Swapping residues in a minibinder against RecX

The target is the regulatory protein RecX from Pasteurellaceae.

Target sequence: MSGKNWQSDRRFTENYLHYRSQKGYGLNRIKQELFQLKGISSEIVEDVLAEMDIDWFEIAHSVLRKKFPHYAQEQDFKMKQKIWRYMLSHGFQSEEFADLVGSGENEFY

Starting binder sequence: HPLSPEEEEEERADRAEDVASAVDIRMFQLIREVLKSGLGEEEKKAAIGAAREEMNALGRKLLKENKADTPALVAEALSRLKEIKGLYVN

Predicted starting complex, target first:
């Protein structure tokens, strides 16, 4: 009985991670969403993540290309700041996109 | 200054994405509750179908309230709910 609940929770978590990542959300946000769901343990989430082959760098690249198609040529600090806020609020870590966008570090405060 | 037409469309699309995301999460929550229930398989399929229709109505309402209910944005939101349902009905 409990083994069936574990497999159902595992498959649910896998589907959730796949769907949300493909919609352009980073791991930090997806974890926050999953942990709000009743009965989803952090152990299940980490186990599923370890077995999935999600390329968070590629997802971050895809989001940048789609949402900010000129990101690589952007020189305006206000626009770089907008890109950084967008990527962080969507759950991406700075290591996943910072090299592509360049520093907006002095403008985040 | 008033927004340009491009900026207005960008803001509308951003609001629509926020609504779609909130509705996606609510749909997953409802599916989770159905999957953990003691319902039989046909009853689970029916409940998930009913949840999708309920979320379609909620999504349309929220898109309208946020001035983001263009035909294209509504179509995208409904398509996402079909995708989510498909993960659990087949």
């Amino acid at each position: 009985m409990s083994g069936k609940n574990w497999q159902s929770d595992r498959r649910f978590t896998e589907n959730y991670l796949h769907y949300r990542s493909q919609k352009g959300y980073g791991l930090n946000r997806i974890k926050q969403e999953l942990f709000q769901l009743k009965g989803i343990s952090s152990e299940i989430v980490e186990d599923v993540l370890a077995e999935m082959d999600i390329d968070w760098f590629e997802i971050a690249h895809s989001v940048l290309r789609k949402k900010f198609p000129h990101y690589a040529q952007e020189q305006d600090f206000k626009m770089k700041q907008k890109i950084w806020r967008y990527m962080l609020s969507h759950g991406f870590q700075s290591e996943e996109f910072a090299d592509l966008v360049g520093s907006g570090e002095n403008e985040f405060y | 200054h008033p927004l340009s037409p491009e900026e207005e469309e960008e803001e509308r699309a951003d609001r629509a994405e926020d609504v779609a995301s909130a509705v996606d999460i609510r749909m997953f929550q409802l599916i989770r509750e159905v999957l953990k229930s003691g319902l039989g398989e046909e009853e689970k399929k029916a409940a998930i179908g009913a949840a999708r229709e309920e979320m379609n109505a909620l999504g349309r309402k929220l898109l309208k309230e946020n001035k983001a209910d263009t035909p294209a944005l509504v179509a995208e939101a409904l398509s996402r709910l079909k995708e989510i349902k498909g993960l659990y009905v087949n």

Every structure and binding outcome described here comes from computation rather than experiment.

1. The first mutant carries E76G, in helix 3 of the binder, where Glu76 only grazes the target's Lys23. The swap yields a binder predicted to grip the target far less firmly than the starting design, which remains the reference for comparison. No reliable bound arrangement emerges. So faint a contact hardly explains the loss, and a likelier cause is that glycine, with its flexible backbone, destabilizes the helix.

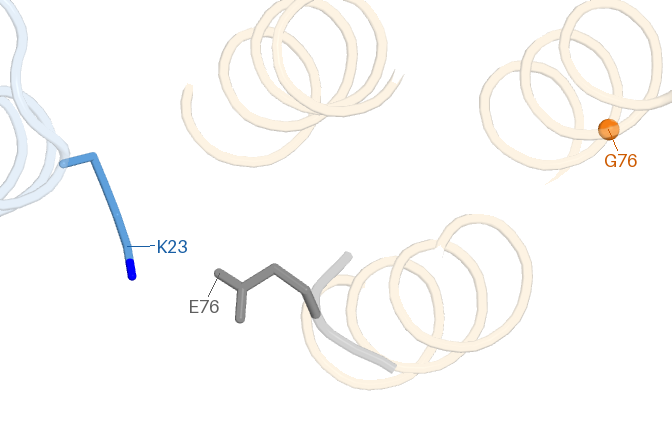
E76G is laid onto the reference pose near target Lys23, with the old residue in gray, the new one in orange and the target's in blue. Dashes in these pictures mark polar contacts in a single prediction; the text follows the consensus of the predictions, so the two can differ.

2. F28V changes helix 1 of the binder, where Phe28 rests against the target's Phe12, Tyr16 and Tyr19. Scoring this swap suggests much poorer predicted binding, so Phe28 stays. The mutant cannot be placed on the target with confidence. Valine is short and less comfortable in a helix, and it probably cannot fill the space among these aromatic rings.

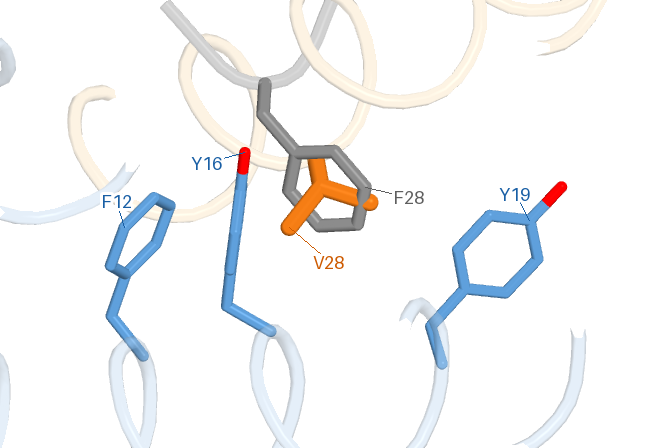
F28V is overlaid on the reference pose with target Phe12, Tyr16 and Tyr19.

3. Y88I replaces the binder's Tyr88, which lies against target Asn15 from the end of helix 3. Following this swap, the binder is expected to bind far less tightly, and the reference is unchanged. Ile88 finds no lasting contact. Binder Asp18 gains a salt bridge to target Arg29, but binder Asp14 and Glu83 lose touch with target Lys67 and Tyr19, respectively. The longer tyrosine may anchor this edge of the interface and so keep the rest aligned.

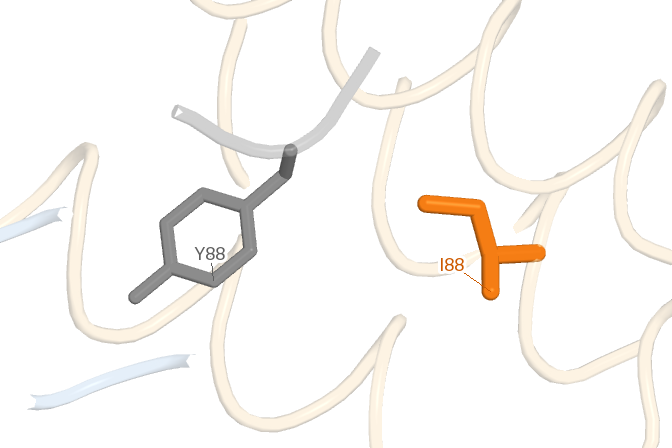
Y88I is shown with the reference binder laid onto the mutant's pose and no target residue near enough to draw.

4. D24E lengthens the binder's Asp24, a helix 1 residue that leans on target Tyr19 and forms a salt bridge with target Arg20. With D24E, the modelled binder appears to bind about as tightly as the reference, and the swap is not kept. Glu24 stays against Tyr19 and hydrogen-bonds to it, giving up the salt bridge. Among other adjustments, binder Glu10 switches from target Lys82 to Lys67. The polar contacts gained and lost seem to balance.

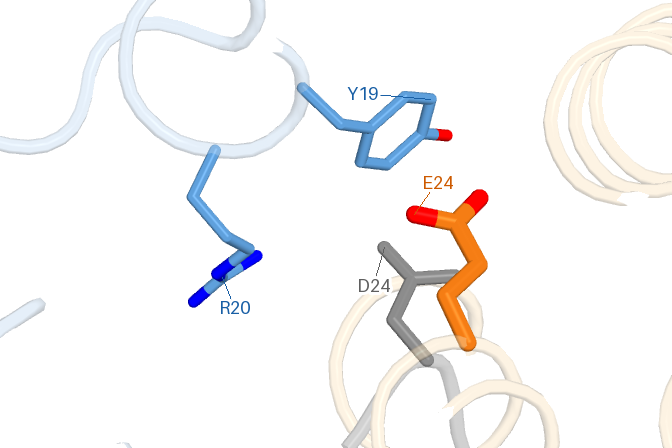
D24E is shown with target Tyr19 and Arg20.

5. D24W puts tryptophan in place of the same aspartate, beside target Tyr19 and Arg20. The binder bearing it is predicted to underperform the reference by a wide margin, so Asp24 remains. No convincing complex forms in the model. Since glutamate is tolerated without the Arg20 salt bridge, the trouble is probably the bulk of the ring in a spot suited to a smaller, polar group.

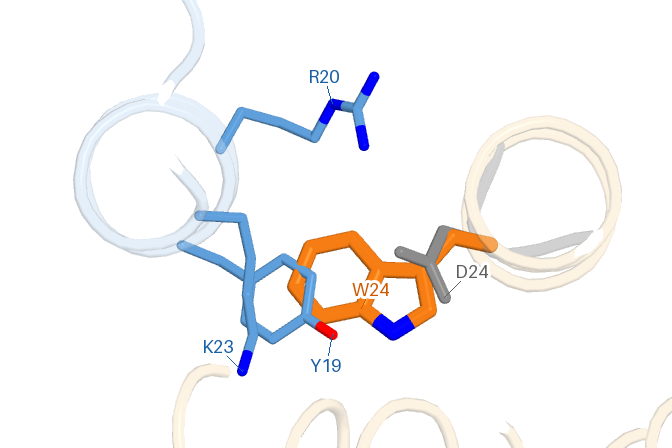
D24W is placed on the reference pose beside target Tyr19, Arg20 and Lys23.

6. S21L alters the binder's Ser21, which hydrogen-bonds from helix 1 to target Arg20. Applied to this binder, the swap is predicted to be highly detrimental to binding, and it is dropped. The mutant's position on the target becomes uncertain. Leucine's side chain cannot make the hydrogen bond, and it may also crowd a largely polar patch of the target.

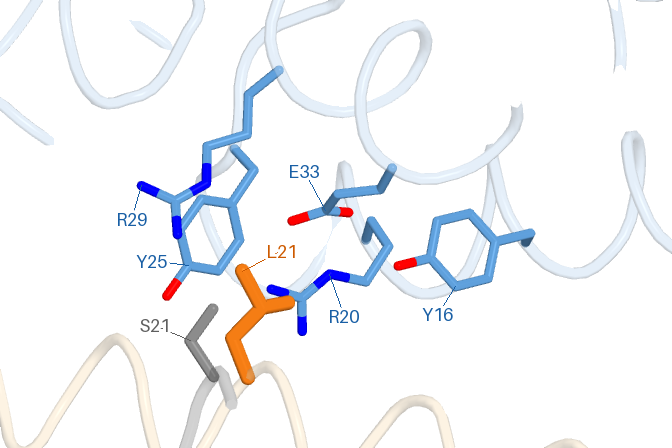
S21L is shown among target Tyr16, Arg20, Tyr25, Arg29 and Glu33.

7. R80D reverses a charge in helix 3, where binder Arg80 lies against target Lys23 and close to the similarly positive target Arg20. The swap yields a binder predicted to grip about as firmly as the reference, which keeps Arg80. Asp80 forms a salt bridge with Lys23 and a hydrogen bond with target Tyr19. However, binder Glu83 loses its own bridge to Lys23, and both it and binder Asp24 stop resting on Tyr19. The better charge match apparently displaces existing contacts, leaving no net gain.

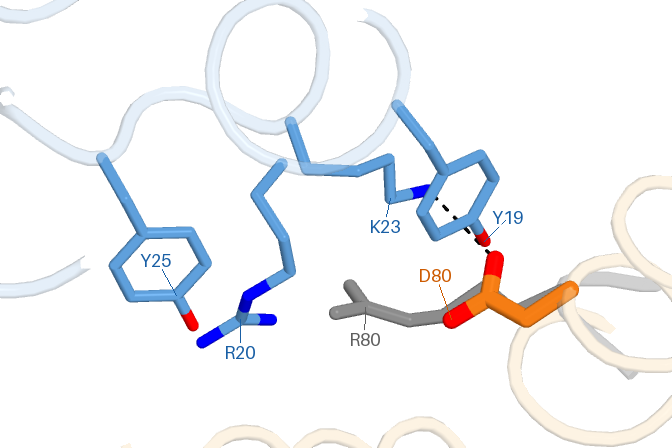
R80D is shown with target Tyr19, Arg20, Lys23 and Tyr25.

8. E83Q removes the charge from the binder's Glu83 in helix 3, which touches target Tyr19 and pairs with target Lys23. Scoring E83Q points to far poorer binding in the model, and the reference stands. The mutant has no dependable bound pose. Glutamine is nearly the same shape as glutamate, so it presumably gives up the salt bridge without offering extra packing in return.

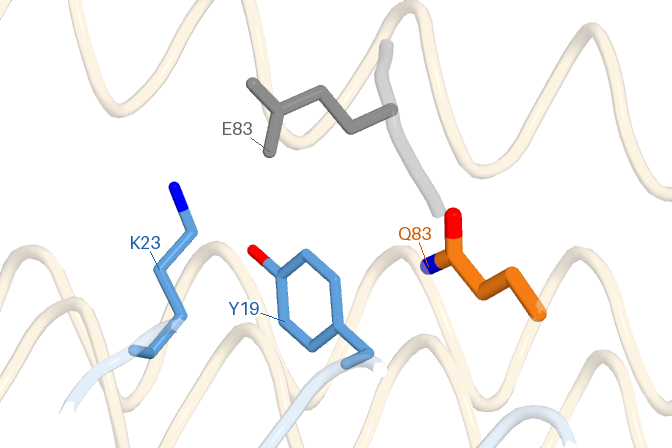
E83Q is overlaid on the reference pose with target Tyr19 and Lys23.

9. E83W exchanges that same glutamate, with its contacts to target Tyr19 and Lys23, for tryptophan. Following E83W, the binder is expected to bind more tightly, and this mutant becomes the reference. Trp83 lies against Tyr19, while binder Arg80 gains a hydrogen bond to that tyrosine and binder Ile25 reaches target Arg20. The broad ring and these adjustments seem to outweigh the costs: position 83 no longer pairs with Lys23, binder Glu10 loses its bridge to target Lys82, and Arg80 now sits near the positive charge of Lys23.

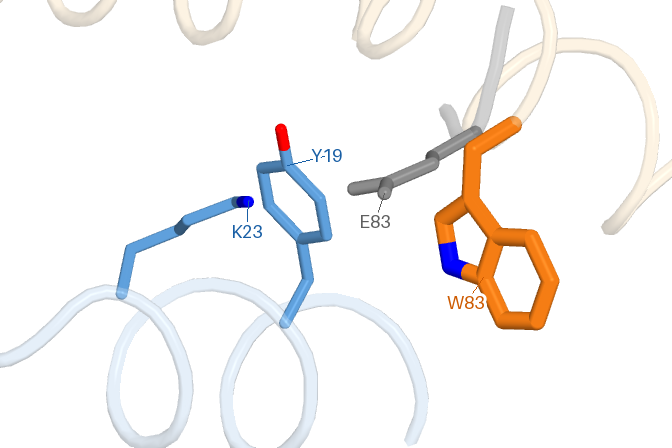
E83W is shown with target Tyr19 and Lys23.

10. I25T changes binder Ile25 in helix 1, which in the new reference presses against target Arg20 and Glu33. With I25T, the modelled binder appears to bind much less tightly, so Ile25 is retained. Thr25 instead touches and hydrogen-bonds to target Tyr16, and binder Arg32 loses a hydrogen bond to the backbone of target Gly39. Charged side chains have nonpolar stems, and isoleucine's packing against them is probably worth more than the new polar contact.

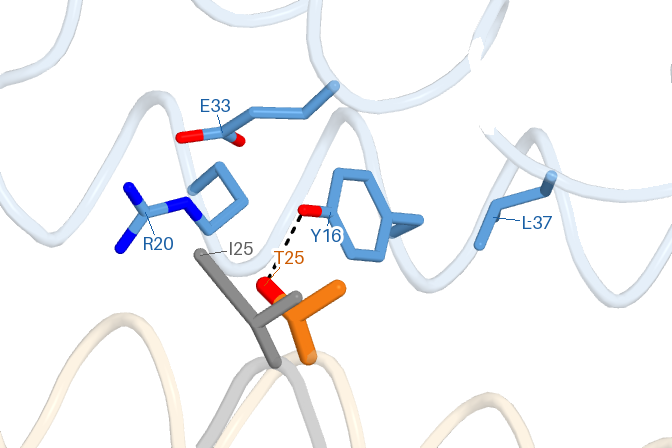
I25T is shown among target Tyr16, Arg20, Glu33 and Leu37.

11. W83Y puts a different aromatic ring where binder Trp83 meets target Tyr19. The binder bearing it is predicted to fall far short of the reference, and Trp83 stays. Tyr83 makes no persistent contact, and the binder shifts on the target. New polar links appear, such as binder Glu17 to target His90, while binder Asp14, Ile25 and Glu76 lose their contacts with target Lys67, Arg20 and Lys23, respectively. This suggests that tryptophan's size and shape matter, beyond simply being aromatic.

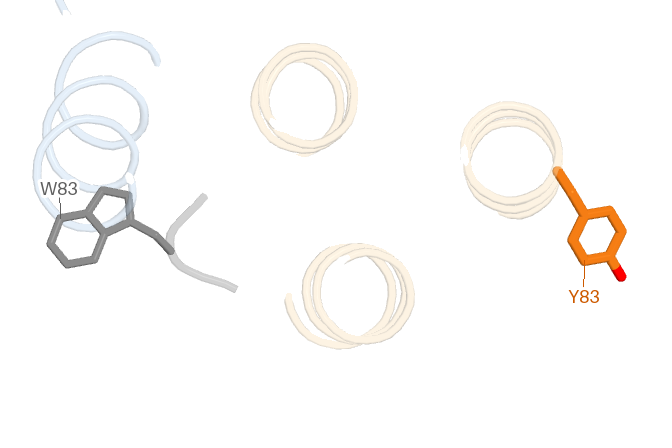
W83Y is shown with the reference binder laid onto the mutant's pose and no target residue within drawing range.

12. E76D shortens binder Glu76 in helix 3, which in the current reference forms a salt bridge with target Lys23. Applied to this binder, the swap is predicted to be roughly neutral for binding, and it is not adopted. Asp76 has no stable contact with the target, and binder Arg80 loses both its hydrogen bond to target Tyr19 and its unfavorable closeness to target Arg20. The salt bridge looks dispensable, which fits the idea that glycine here mainly harms the helix.

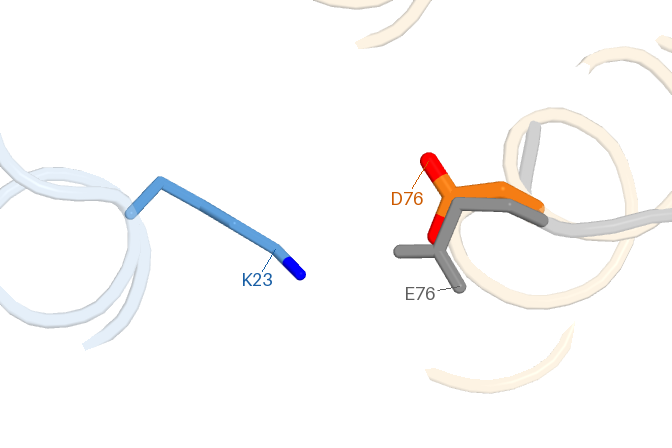
E76D is shown with target Lys23.

13. E17T replaces binder Glu17, which extends from helix 1 to hydrogen-bond with target Tyr25. The swap yields a binder computed to grip far less firmly, leaving the reference as it is. The complex is too uncertain for its contacts to be read. Threonine is probably too short to reach the tyrosine, and its branching next to the backbone may also weaken the helix.

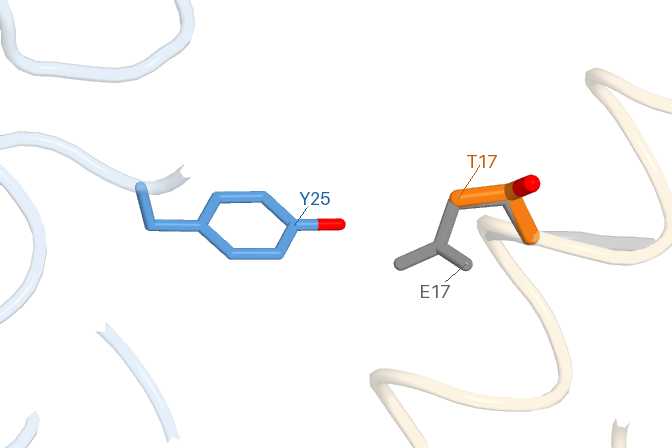
E17T is laid onto the reference pose beside target Tyr25.

14. I84V takes one carbon from binder Ile84, a helix 3 residue resting on target Tyr19. Scoring I84V suggests much weaker predicted binding, so isoleucine remains. Val84 no longer holds a contact with the target, and binder Asp24 also loses its packing and hydrogen bond with Tyr19. Binder Glu10 regains its bridge to target Lys82, but binder Arg32 lets go of target Gly39. The residues around Tyr19 seem to depend on one another, so that a small gap loosens the group.

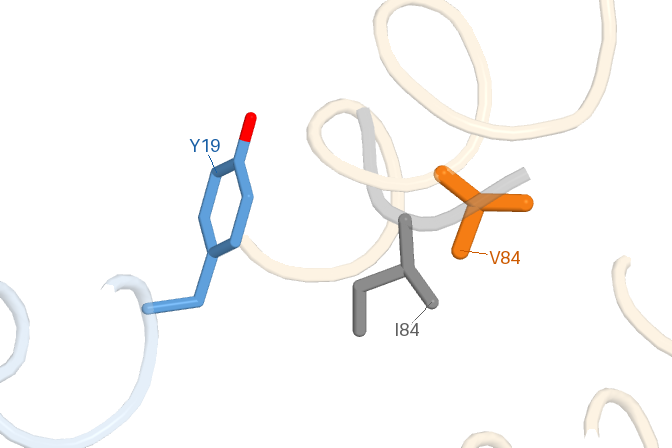
I84V is shown with target Tyr19.

15. R80F replaces binder Arg80, which now hydrogen-bonds to target Tyr19, touches target Lys23, and sits near the positive charges of that lysine and target Arg20. Following R80F, the binder is expected to bind far less tightly, and the swap is discarded. No trustworthy pose is found. Arginine and aspartate can each hydrogen-bond to Tyr19 from here, whereas phenylalanine cannot, so polarity may matter more than the sign of the charge.

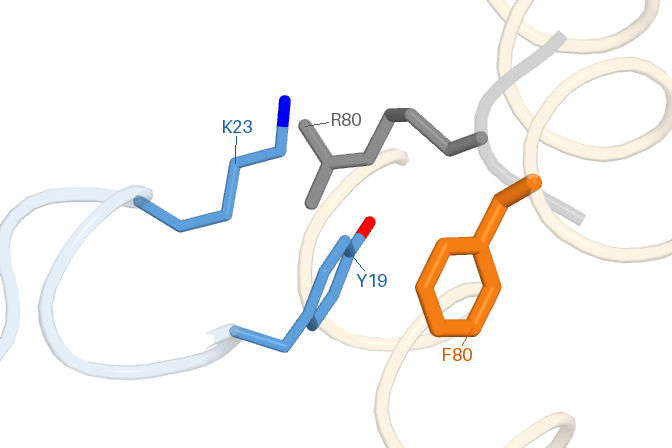
R80F is placed on the reference pose with target Tyr19 and Lys23.

16. R32Y changes binder Arg32 in helix 1. On the target, this arginine forms a salt bridge with Asp9, lies against Phe12 and Ile40, and hydrogen-bonds to the backbone of Lys38 and Gly39. With R32Y, the modelled binder appears to bind more tightly, and it becomes the reference, carrying E83W as well. Tyr32 gives up the backbone bonds but hydrogen-bonds to Asp9 and nestles against Asp9, Phe12, Leu37 and Ile40. Its ring probably fits this mostly hydrophobic patch better, while its hydroxyl still gives the aspartate a partner.

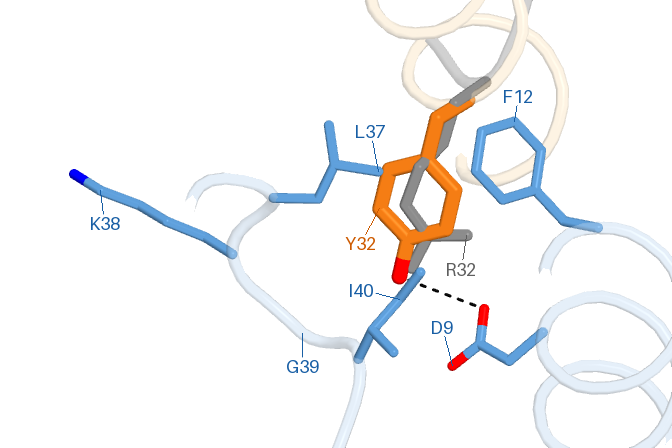
R32Y is shown among target Asp9, Phe12, Leu37, Lys38, Gly39 and Ile40.

17. L87I exchanges binder Leu87, which touches target Asn15 from helix 3, for its isomer. The binder bearing L87I is predicted to perform much like the reference, which keeps leucine. Ile87 rests on the same asparagine. This contact near the edge of the interface apparently accepts either branching pattern at the same size.

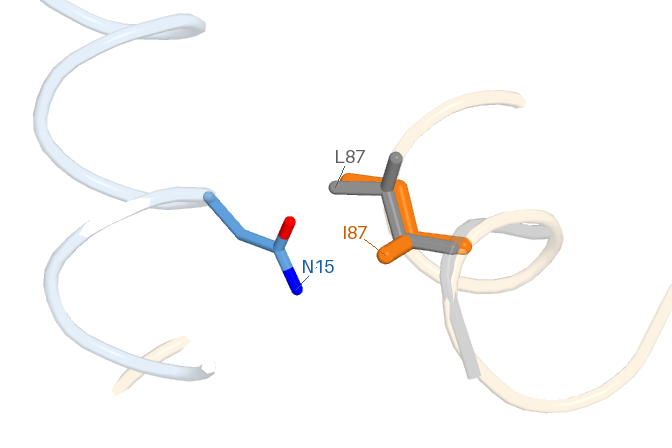
L87I is shown with target Asn15.

18. F28L returns to binder Phe28, set against target Phe12, Tyr16 and Tyr19. Applied to this binder, the swap is predicted to be strongly detrimental to binding, and Phe28 is kept. Leu28 still touches Phe12 and Tyr16 but misses Tyr19, and binder Arg80 loses its hydrogen bond to that tyrosine. Leucine suits helices well, so the shortcoming it shares with valine is probably the lack of a large, flat ring spanning the aromatic cluster.

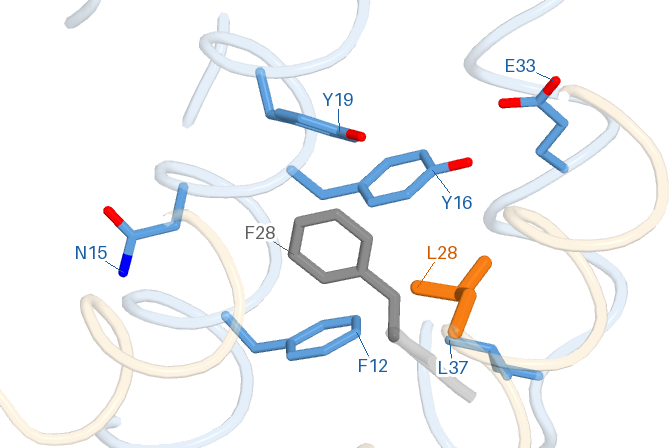
F28L is shown among target Phe12, Asn15, Tyr16, Tyr19, Glu33 and Leu37.

The best design overall combines E83W and R32Y. It is predicted to bind far better than the starting design, and its interface is modelled with confidence.

Final binder sequence: HPLSPEEEEEERADRAEDVASAVDIRMFQLIYEVLKSGLGEEEKKAAIGAAREEMNALGRKLLKENKADTPALVAEALSRLKWIKGLYVN

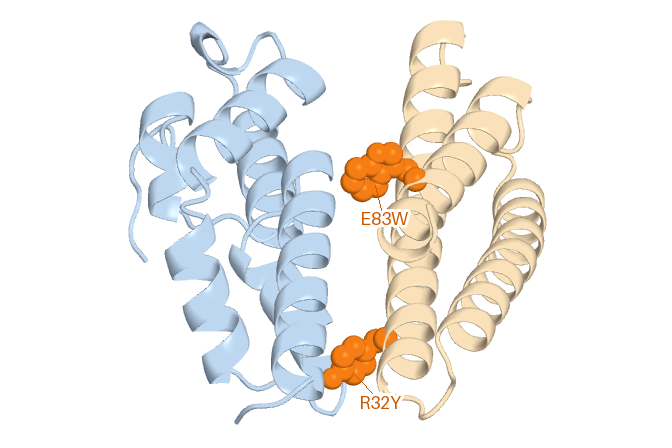
The final complex is shown with the target in pale blue, the binder in pale orange, and the side chains changed by R32Y and E83W as orange spheres.

Against RecX, the predictions favor a binder whose helices 1 and 3 close around the target's Tyr19. Binder Phe28, Trp83 and Ile84 supply the packing, and each smaller replacement tried for them carries a large predicted cost. Binder positions 24 and 80 add hydrogen bonds to the same tyrosine and prefer polar side chains: aspartate or glutamate at 24, and arginine or aspartate at 80, although those alternatives are tested only in the starting design. At binder position 32, tyrosine is favored over arginine, covering target Phe12, Leu37 and Ile40 while bonding to target Asp9.

Around this core, the predictions favor keeping binder Glu17 for target Tyr25, the small, polar Ser21 for target Arg20, and the hydrophobic Ile25 against target Arg20 and Glu33. Beside target Asn15, they favor binder Tyr88, with either leucine or isoleucine at 87. The swaps to avoid are glycine at helical position 76, bulky hydrophobic residues at 21, 24 or 80, threonine at 17 or 25, and trimming of the side chains that pack most closely around Tyr19. Individual salt bridges can be given up, and both predicted gains come from trading one for a well-placed aromatic ring.